# Side-chain edits in a minibinder against an Agromyces SnoaL-like protein

The site on this SnoaL-like domain-containing protein from Agromyces poses a mixed chemical problem. Its helices present hydrophobic side chains among polar and charged ones, while its strands contribute several aromatic rings. A 64-residue minibinder must cover the nonpolar surface while accommodating the polar groups around it.

Target sequence: MAIESNALHEFFGRYGAALENFDARTSAALWGAPRAMLSDAFAGALGSDDEVEAALEQSYPLYRQLGLAGVEFDVLEEVPITEHITRARIRWHFLDADGERMSRSDYEYYVQRGDDGELTVRFALGIDDAEQLAALMHRKGLDVPS

Starting binder: MTKEEFRKILIERLENLARDAKKFGKPKETVEYYEDLAKYVKDNPDLTGQELFEIYVNNVPDIH

Co-folded model of the target and the binder:
Amino acid sequence: MAIESNALHEFFGRYGAALENFDARTSAALWGAPRAMLSDAFAGALGSDDEVEAALEQSYPLYRQLGLAGVEFDVLEEVPITEHITRARIRWHFLDADGERMSRSDYEYYVQRGDDGELTVRFALGIDDAEQLAALMHRKGLDVPS
Amino acid sequence: MTKEEFRKILIERLENLARDAKKFGKPKETVEYYEDLAKYVKDNPDLTGQELFEIYVNNVPDIH
């Protein structure tokens, strides 16, 4: 039986809550091992839980300075690949303190269900994160190409 | 965000990447790369916002 859609939505709900609370430890725990990420700007194994936690924690100062106060998401696609692996296409909405969307970022994730029924991310593909960050920083007064 | 605010964030991120590369046993060349890049940004306060942003996106993975 494939991963149920409501379990997937609950998983990304926990993921989004960890992002909006700048909770690197909880975010890292949502990744399983081994794990990797790919984008047009990056390719690499993410290493241990401690390495993922460190990497996540290091990204927070920029997003704090940009005014990130909330995270919502849409599940754009759910594609069962095998019984225990689903590919999900997610659109993250990054919100300011007024609840207005200041940026978005599209990602694709391979989510695996373990023997205990717990879901983890094994692979992520960043779709437009650098492009969207450039546009946000331009709107916030940094002179970058948008 | 001002250019100087972003410059400070970038320097700290690159220093932390160097520290973490050493902590997690990456090749010496990787540690030195991040150390040298952090020093370059420190030594060049006149880098533009565009130049700072290009350094960020090409060297600093953001994970969501």

Nothing here is measured: all structures and all effects on binding are computed. Each candidate is made from, and compared with, the best design so far, called the parent.

## F53Y

Binder Phe53, in helix 3, rests against target Leu133, Ala134, Met137 and Val144. With F53Y, the predicted association seems to deteriorate. The tyrosine hydrogen-bonds to the backbone of target Ala130 but leaves Leu133 and Met137, suggesting that the hydroxyl pulls the ring off its hydrophobic seat.

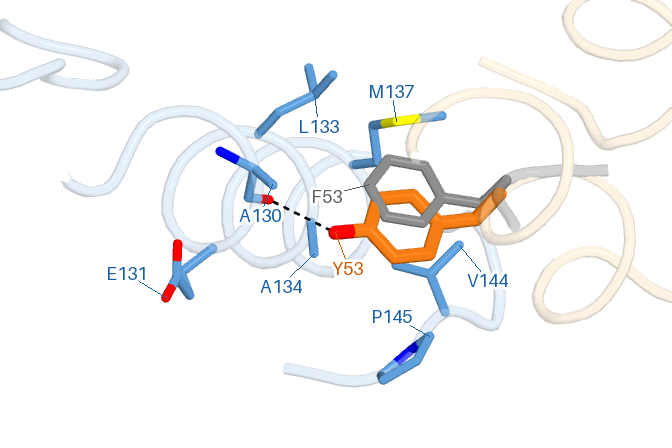
F53Y near target Ala130, Leu133 and Met137, with the old side chain gray, the new one orange and target residues blue. The close-ups each come from a single predicted structure, whose polar contacts are dashed; the description keeps to bonds found in a majority of the models.

## F6L

Binder Phe6, in helix 1, spans target Leu62, Met137 and Leu142. Once F6L is introduced, binding is expected to decrease relative to the parent. Leucine keeps the latter two contacts but loses Leu62, probably because it is too small to bridge all three.

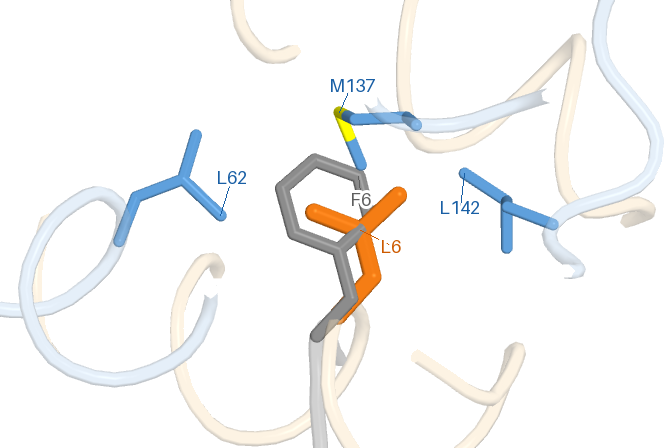
F6L with target Leu62, Met137 and Leu142.

## F53L

This edit replaces the binder ring lying on target Leu133, Ala134, Met137 and Val144 with a branched aliphatic chain. With F53L in place, the candidate is predicted to outbind the parent. Leucine meets target Ala134, Met137, His138 and Leu142, and binder Met1 gains Met137, although binder Gln50 loses its backbone bond to target Asp143. The smaller side chain may let these surfaces settle together. F53L is carried forward.

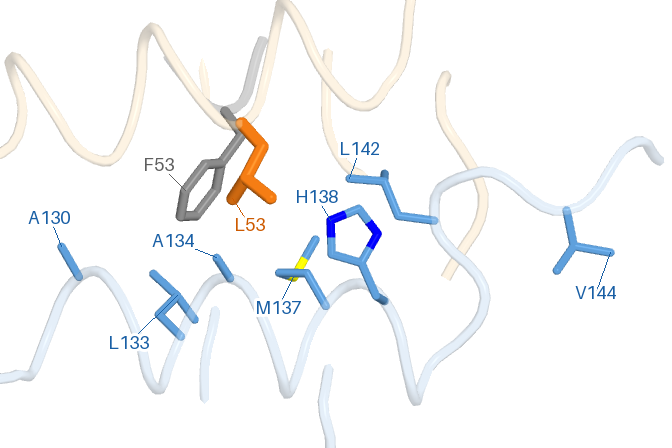
F53L with target Leu133, Ala134, Met137, His138 and Leu142.

## L17A/V60F

Neither binder Leu17, in helix 1, nor Val60, in a loop, touches the target consistently. With L17A/V60F, the modelled association seems to improve. The new residues also lack steady contacts, but binder Arg13 and Gly49 gain hydrogen bonds to target Ala55 and Asp143, respectively. Repacking within the binder may be responsible, and neither edit can be credited alone. Both are carried forward.

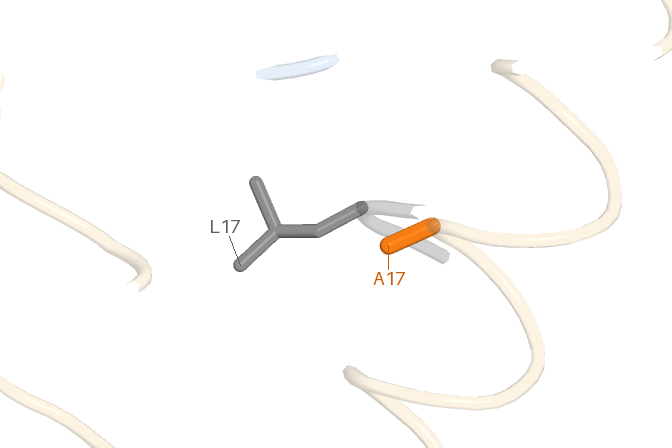
L17A, with no target residue close enough to draw.

## R13E

Binder Arg13, in helix 1, hydrogen-bonds to the backbone of target Ala55 and Gln58 and lies along Gln58 and Ser59. Once R13E is introduced, binding is expected to fall far below the parent's. Glutamate touches target Gln58 and Pro61 but makes neither bond, and binder Asn16 loses Gln58. A carboxylate cannot donate hydrogen bonds to backbone carbonyls, which likely explains much of the loss.

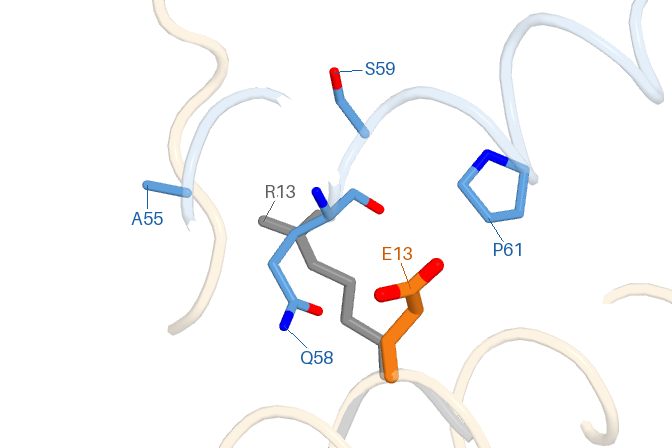
R13E with target Ala55, Gln58, Ser59 and Pro61.

## N16D

Binder Asn16, in helix 1, touches and hydrogen-bonds to target Gln58. With N16D in place, the candidate is predicted to roughly match the parent, which is retained. Aspartate keeps the contact without the bond, while binder Asp20 bonds to Gln58 instead, perhaps compensating.

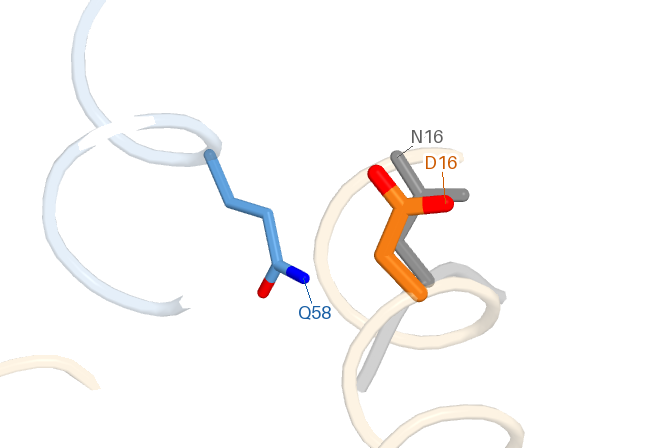
N16D with target Gln58.

## M1Y

The binder's N-terminal Met1 nestles among target Leu62, Gln65, Leu66 and Met137 and forms a backbone hydrogen bond with Lys140. With M1Y, the predicted association deteriorates sharply. Tyrosine loses Leu66 and that bond, and the bond from binder Gly49 to target Asp143 also disappears. A rigid ring probably fits this niche less well than a flexible thioether.

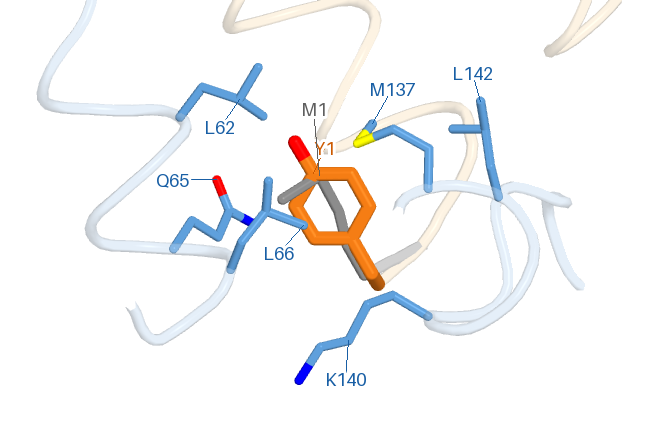
M1Y with target Leu62, Gln65, Leu66, Met137 and Lys140.

## M1W/Y56I

Binder Met1 has the contacts just described, and Tyr56, in helix 3, covers target Leu62 and Leu133. Once M1W/Y56I is introduced, binding is expected to decrease. Tryptophan reaches target Leu142 but loses Met137 and the Lys140 backbone bond, while isoleucine only grazes the leucines that tyrosine covered. Either edit could account for the decline.

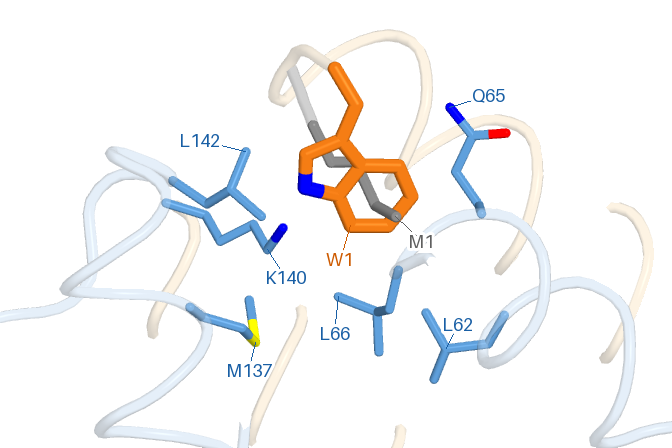
M1W with target Leu62, Leu66, Met137, Lys140 and Leu142.

## I63M

Binder Ile63, in the C-terminal loop, contacts target Trp31 and Leu56. With I63M in place, the candidate appears to match the parent in predicted binding and is not adopted. Methionine adds target Leu46 and Val52, but binder Arg13 loses its bond to target Ala55, so gains and losses may cancel.

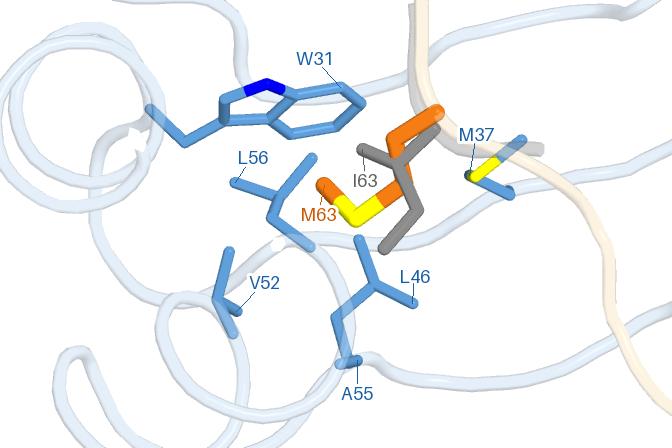
I63M with target Trp31, Leu46, Val52 and Leu56.

## K26W

Binder Lys26, in a loop, forms a salt bridge with target Glu51. With K26W, the modelled association seems to hold, and the parent stays. Tryptophan lies against Glu51 and hydrogen-bonds to it, apparently an adequate substitute for the charge pair.

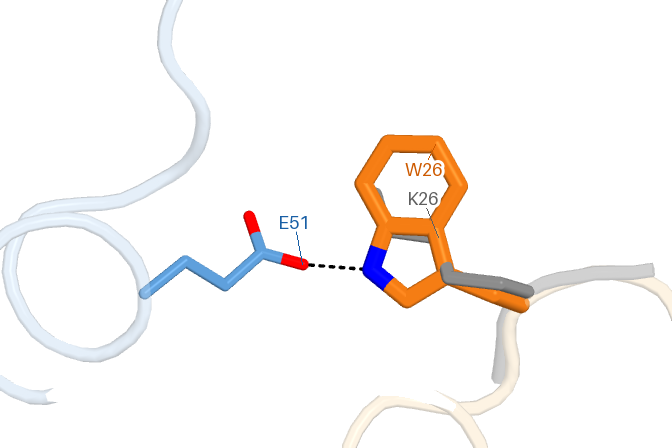
K26W with target Glu51.

## R13K

This edit keeps the positive charge of binder Arg13, which bonds to the backbone of target Ala55 and Gln58. Once R13K is introduced, binding is expected to decrease. Lysine retains Gln58 but loses Ala55 and the contact with target Ser59. The decline is milder than with glutamate, suggesting that a cationic donor helps but that arginine's broad guanidinium better bridges both carbonyls.

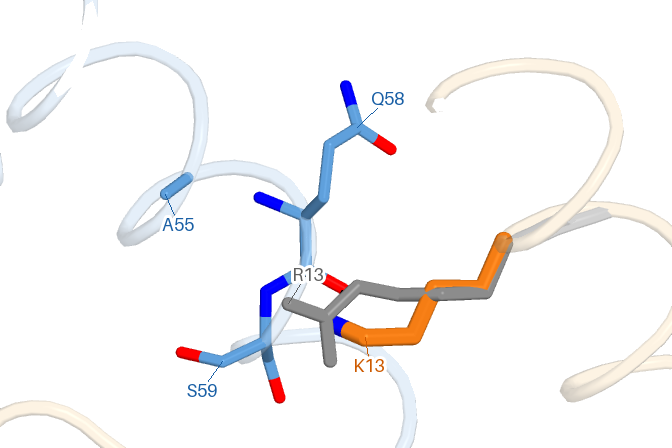
R13K with target Ala55, Gln58 and Ser59.

## L53M/V57I

In binder helix 3, Leu53 touches target Ala134, Met137 and Leu142, and Val57 touches Ala130. With L53M/V57I in place, the candidate is predicted to be about level with the parent and is set aside. Methionine trades Leu142 for target Leu133, which binder Tyr56 loses, and isoleucine stays on Ala130. Similar nonpolar coverage probably underlies the similar result.

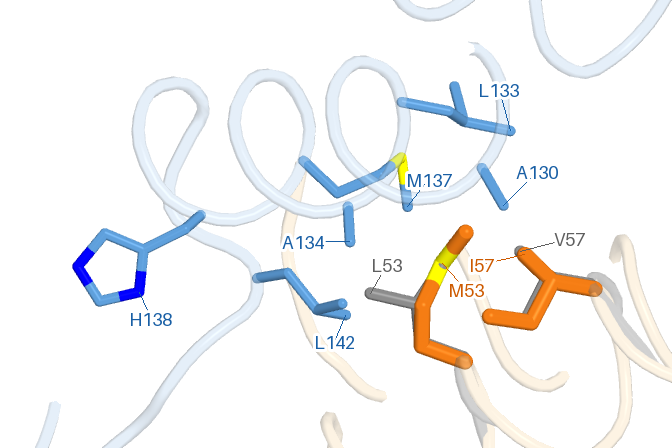
L53M/V57I with target Ala130, Leu133, Ala134, Met137 and Leu142.

## K3W/L53S

Binder Lys3, in helix 1, only brushes target Leu142, whereas Leu53 sits on Ala134, Met137 and Leu142. With K3W/L53S, the predicted association seems to deteriorate. Tryptophan reaches target Met137, His138 and Gly141, but serine makes little contact, and binder Met1 loses Met137 and its bond to target Lys140. Either a vacated hydrophobic patch or crowding by the indole could be responsible.

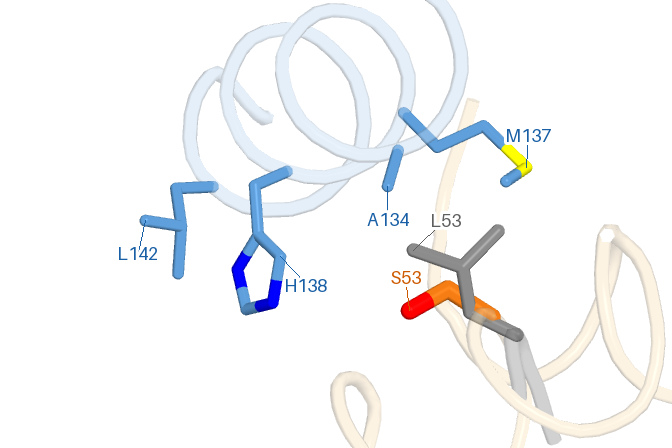
L53S with target Ala134, Met137, His138 and Leu142.

## E5A

Binder Glu5, in helix 1, makes only marginal contact with target Gln65 in this parent. Once E5A is introduced, binding is expected to stay level, and the parent is kept. Alanine is equally peripheral, suggesting that the carboxylate contributes little.

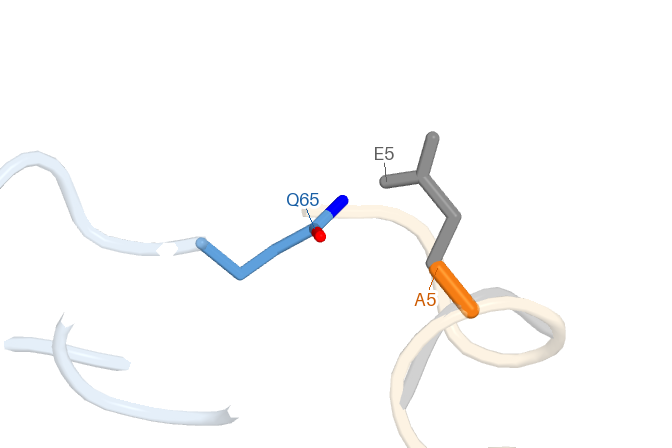
E5A with target Gln65.

## D62N

Binder Asp62, in the C-terminal loop, hydrogen-bonds to target Tyr63 and, through its backbone, to Tyr107, but lies near the like-charged Asp129. With D62N in place, the candidate appears to match the parent in predicted binding and is not adopted. Asparagine keeps both bonds and adds one to target Asp129. The contacts do not explain why this brings no clear gain.

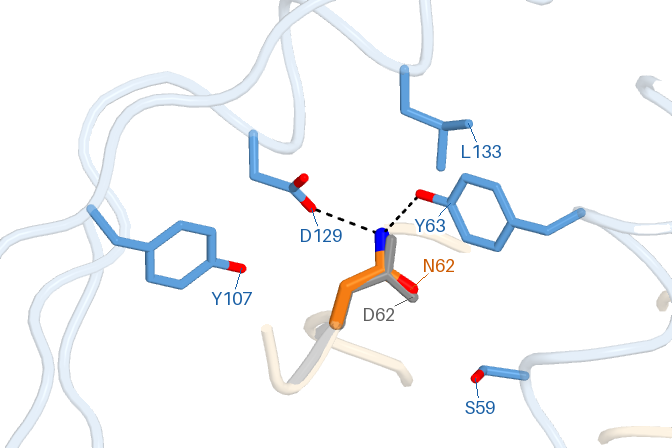
D62N with target Tyr63, Tyr107 and Asp129.

## H64L

The binder's C-terminal His64 contacts target Phe94 and Tyr107, hydrogen-bonds to Asp129, and bonds through its backbone to Tyr15 and Tyr109. With H64L, the modelled association seems to improve. Leucine gives up those bonds but touches target Leu19, Tyr63, Trp92, Phe94 and Tyr107, while the backbone of binder Ile63 takes over Tyr15. This largely aromatic pocket probably prefers a hydrocarbon to an imidazole that is costly to desolvate. H64L is carried forward.

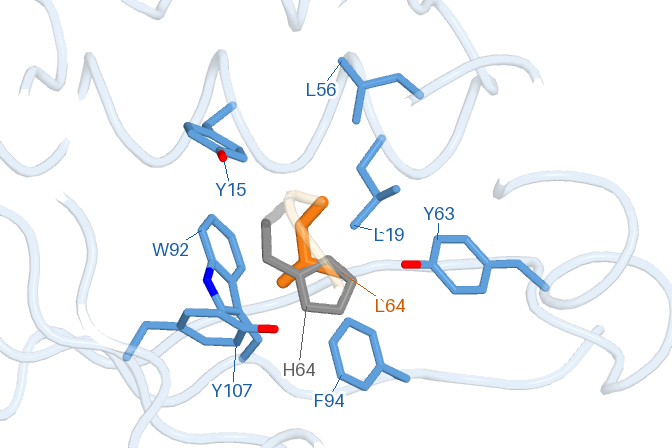
H64L with target Tyr15, Leu19, Tyr63, Trp92, Phe94 and Tyr107.

## I9V/I63L

Binder Ile9, in helix 1, touches target Leu62 and Gln65, while Ile63 now contacts Trp31, Leu46 and Leu56. Once I9V/I63L is introduced, binding is expected to decrease. Valine loses Gln65, leucine loses Trp31, and binder Leu64 loses target Tyr63. Packing seems to thin at both sites, and the two effects cannot be separated.

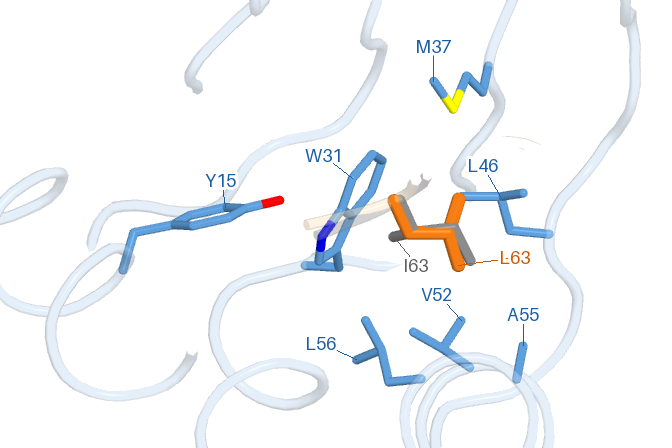
I63L with target Trp31, Leu46 and Leu56.

## I63F

Besides contacting target Trp31, Leu46 and Leu56, binder Ile63 bonds through its backbone to Tyr15. With I63F in place, the candidate is predicted to underperform the parent. Phenylalanine gains target Met37 and Ala55 but loses Trp31 and the Tyr15 bond, and binder Leu64 again loses target Tyr63. The bulky ring likely displaces the tail.

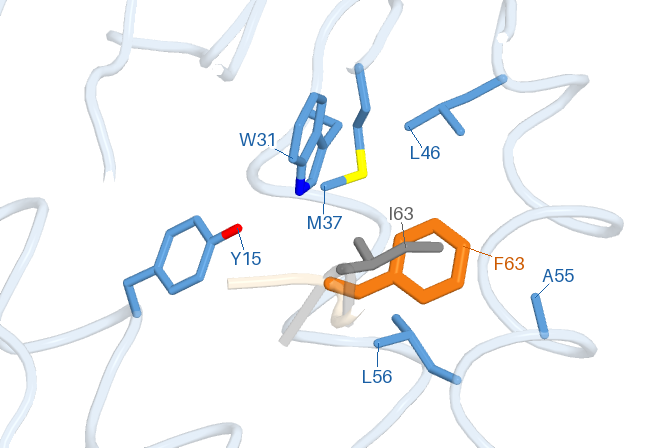
I63F with target Tyr15, Trp31, Met37, Leu46, Ala55 and Leu56.

## N59K

Binder Asn59, in helix 3, only skims target Phe42. With N59K, the predicted association seems to hold, and the parent stays. Lysine finds no consistent partner, as fits a position at the margin of the interface.

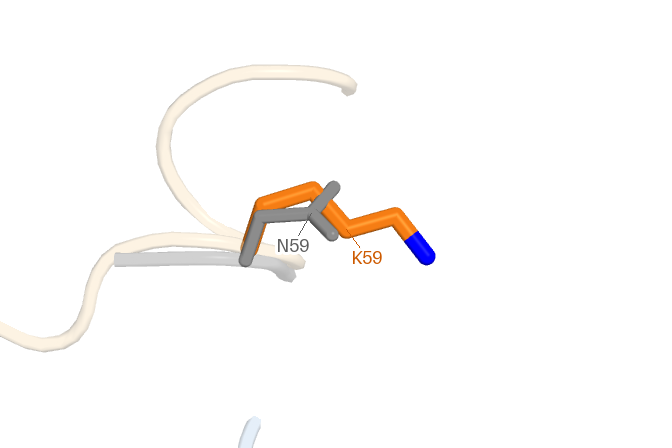
N59K, with no target residue close enough to draw.

## The resulting design

The best design carries L17A/F53L/V60F/H64L. It is predicted to bind far better than the starting binder, and its interface is modelled with confidence.

Final binder: MTKEEFRKILIERLENAARDAKKFGKPKETVEYYEDLAKYVKDNPDLTGQELLEIYVNNFPDIL

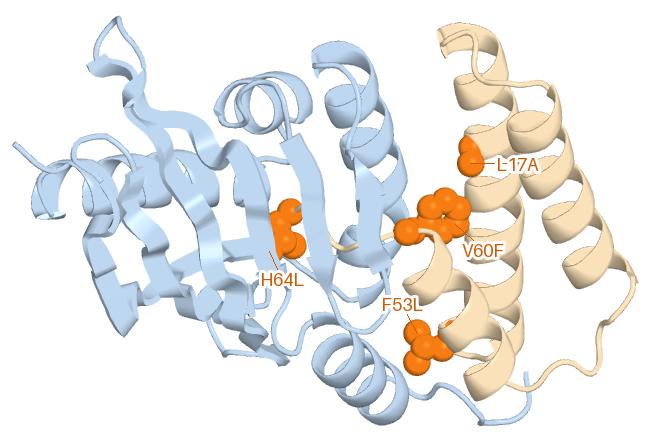
The final complex, with the target pale blue, the binder pale orange and side chains that differ from the start as orange spheres.

## What this target wants from a binder

The predictions favor nonpolar side chains of well-matched shape. Around target Leu62, Leu66 and Met137, they favor flexible methionine at binder position 1 and phenylalanine at 6. Beside target Leu133 and Ala134, binder position 53 suits leucine, and apparently methionine, better than an aromatic ring. In the binder's tail, they favor leucine at 64 for the aromatic pocket, and at 63 an isoleucine or methionine that reaches target Trp31. Binder Ile9 and Tyr56 also cover target Leu62, though neither is edited alone.

The clearest polar preference is for binder Arg13, donating hydrogen bonds to the backbone of target Ala55 and Gln58. Binder positions 5, 16, 26, 59 and 62 tolerate the edits tried, and the pair at 17 and 60 suggests that residues without target contacts also matter.

The predictions most strongly disfavor glutamate at binder position 13 and tyrosine at 1. They also argue against lysine at 13, a smaller side chain at 6, tyrosine at 53 and phenylalanine at 63.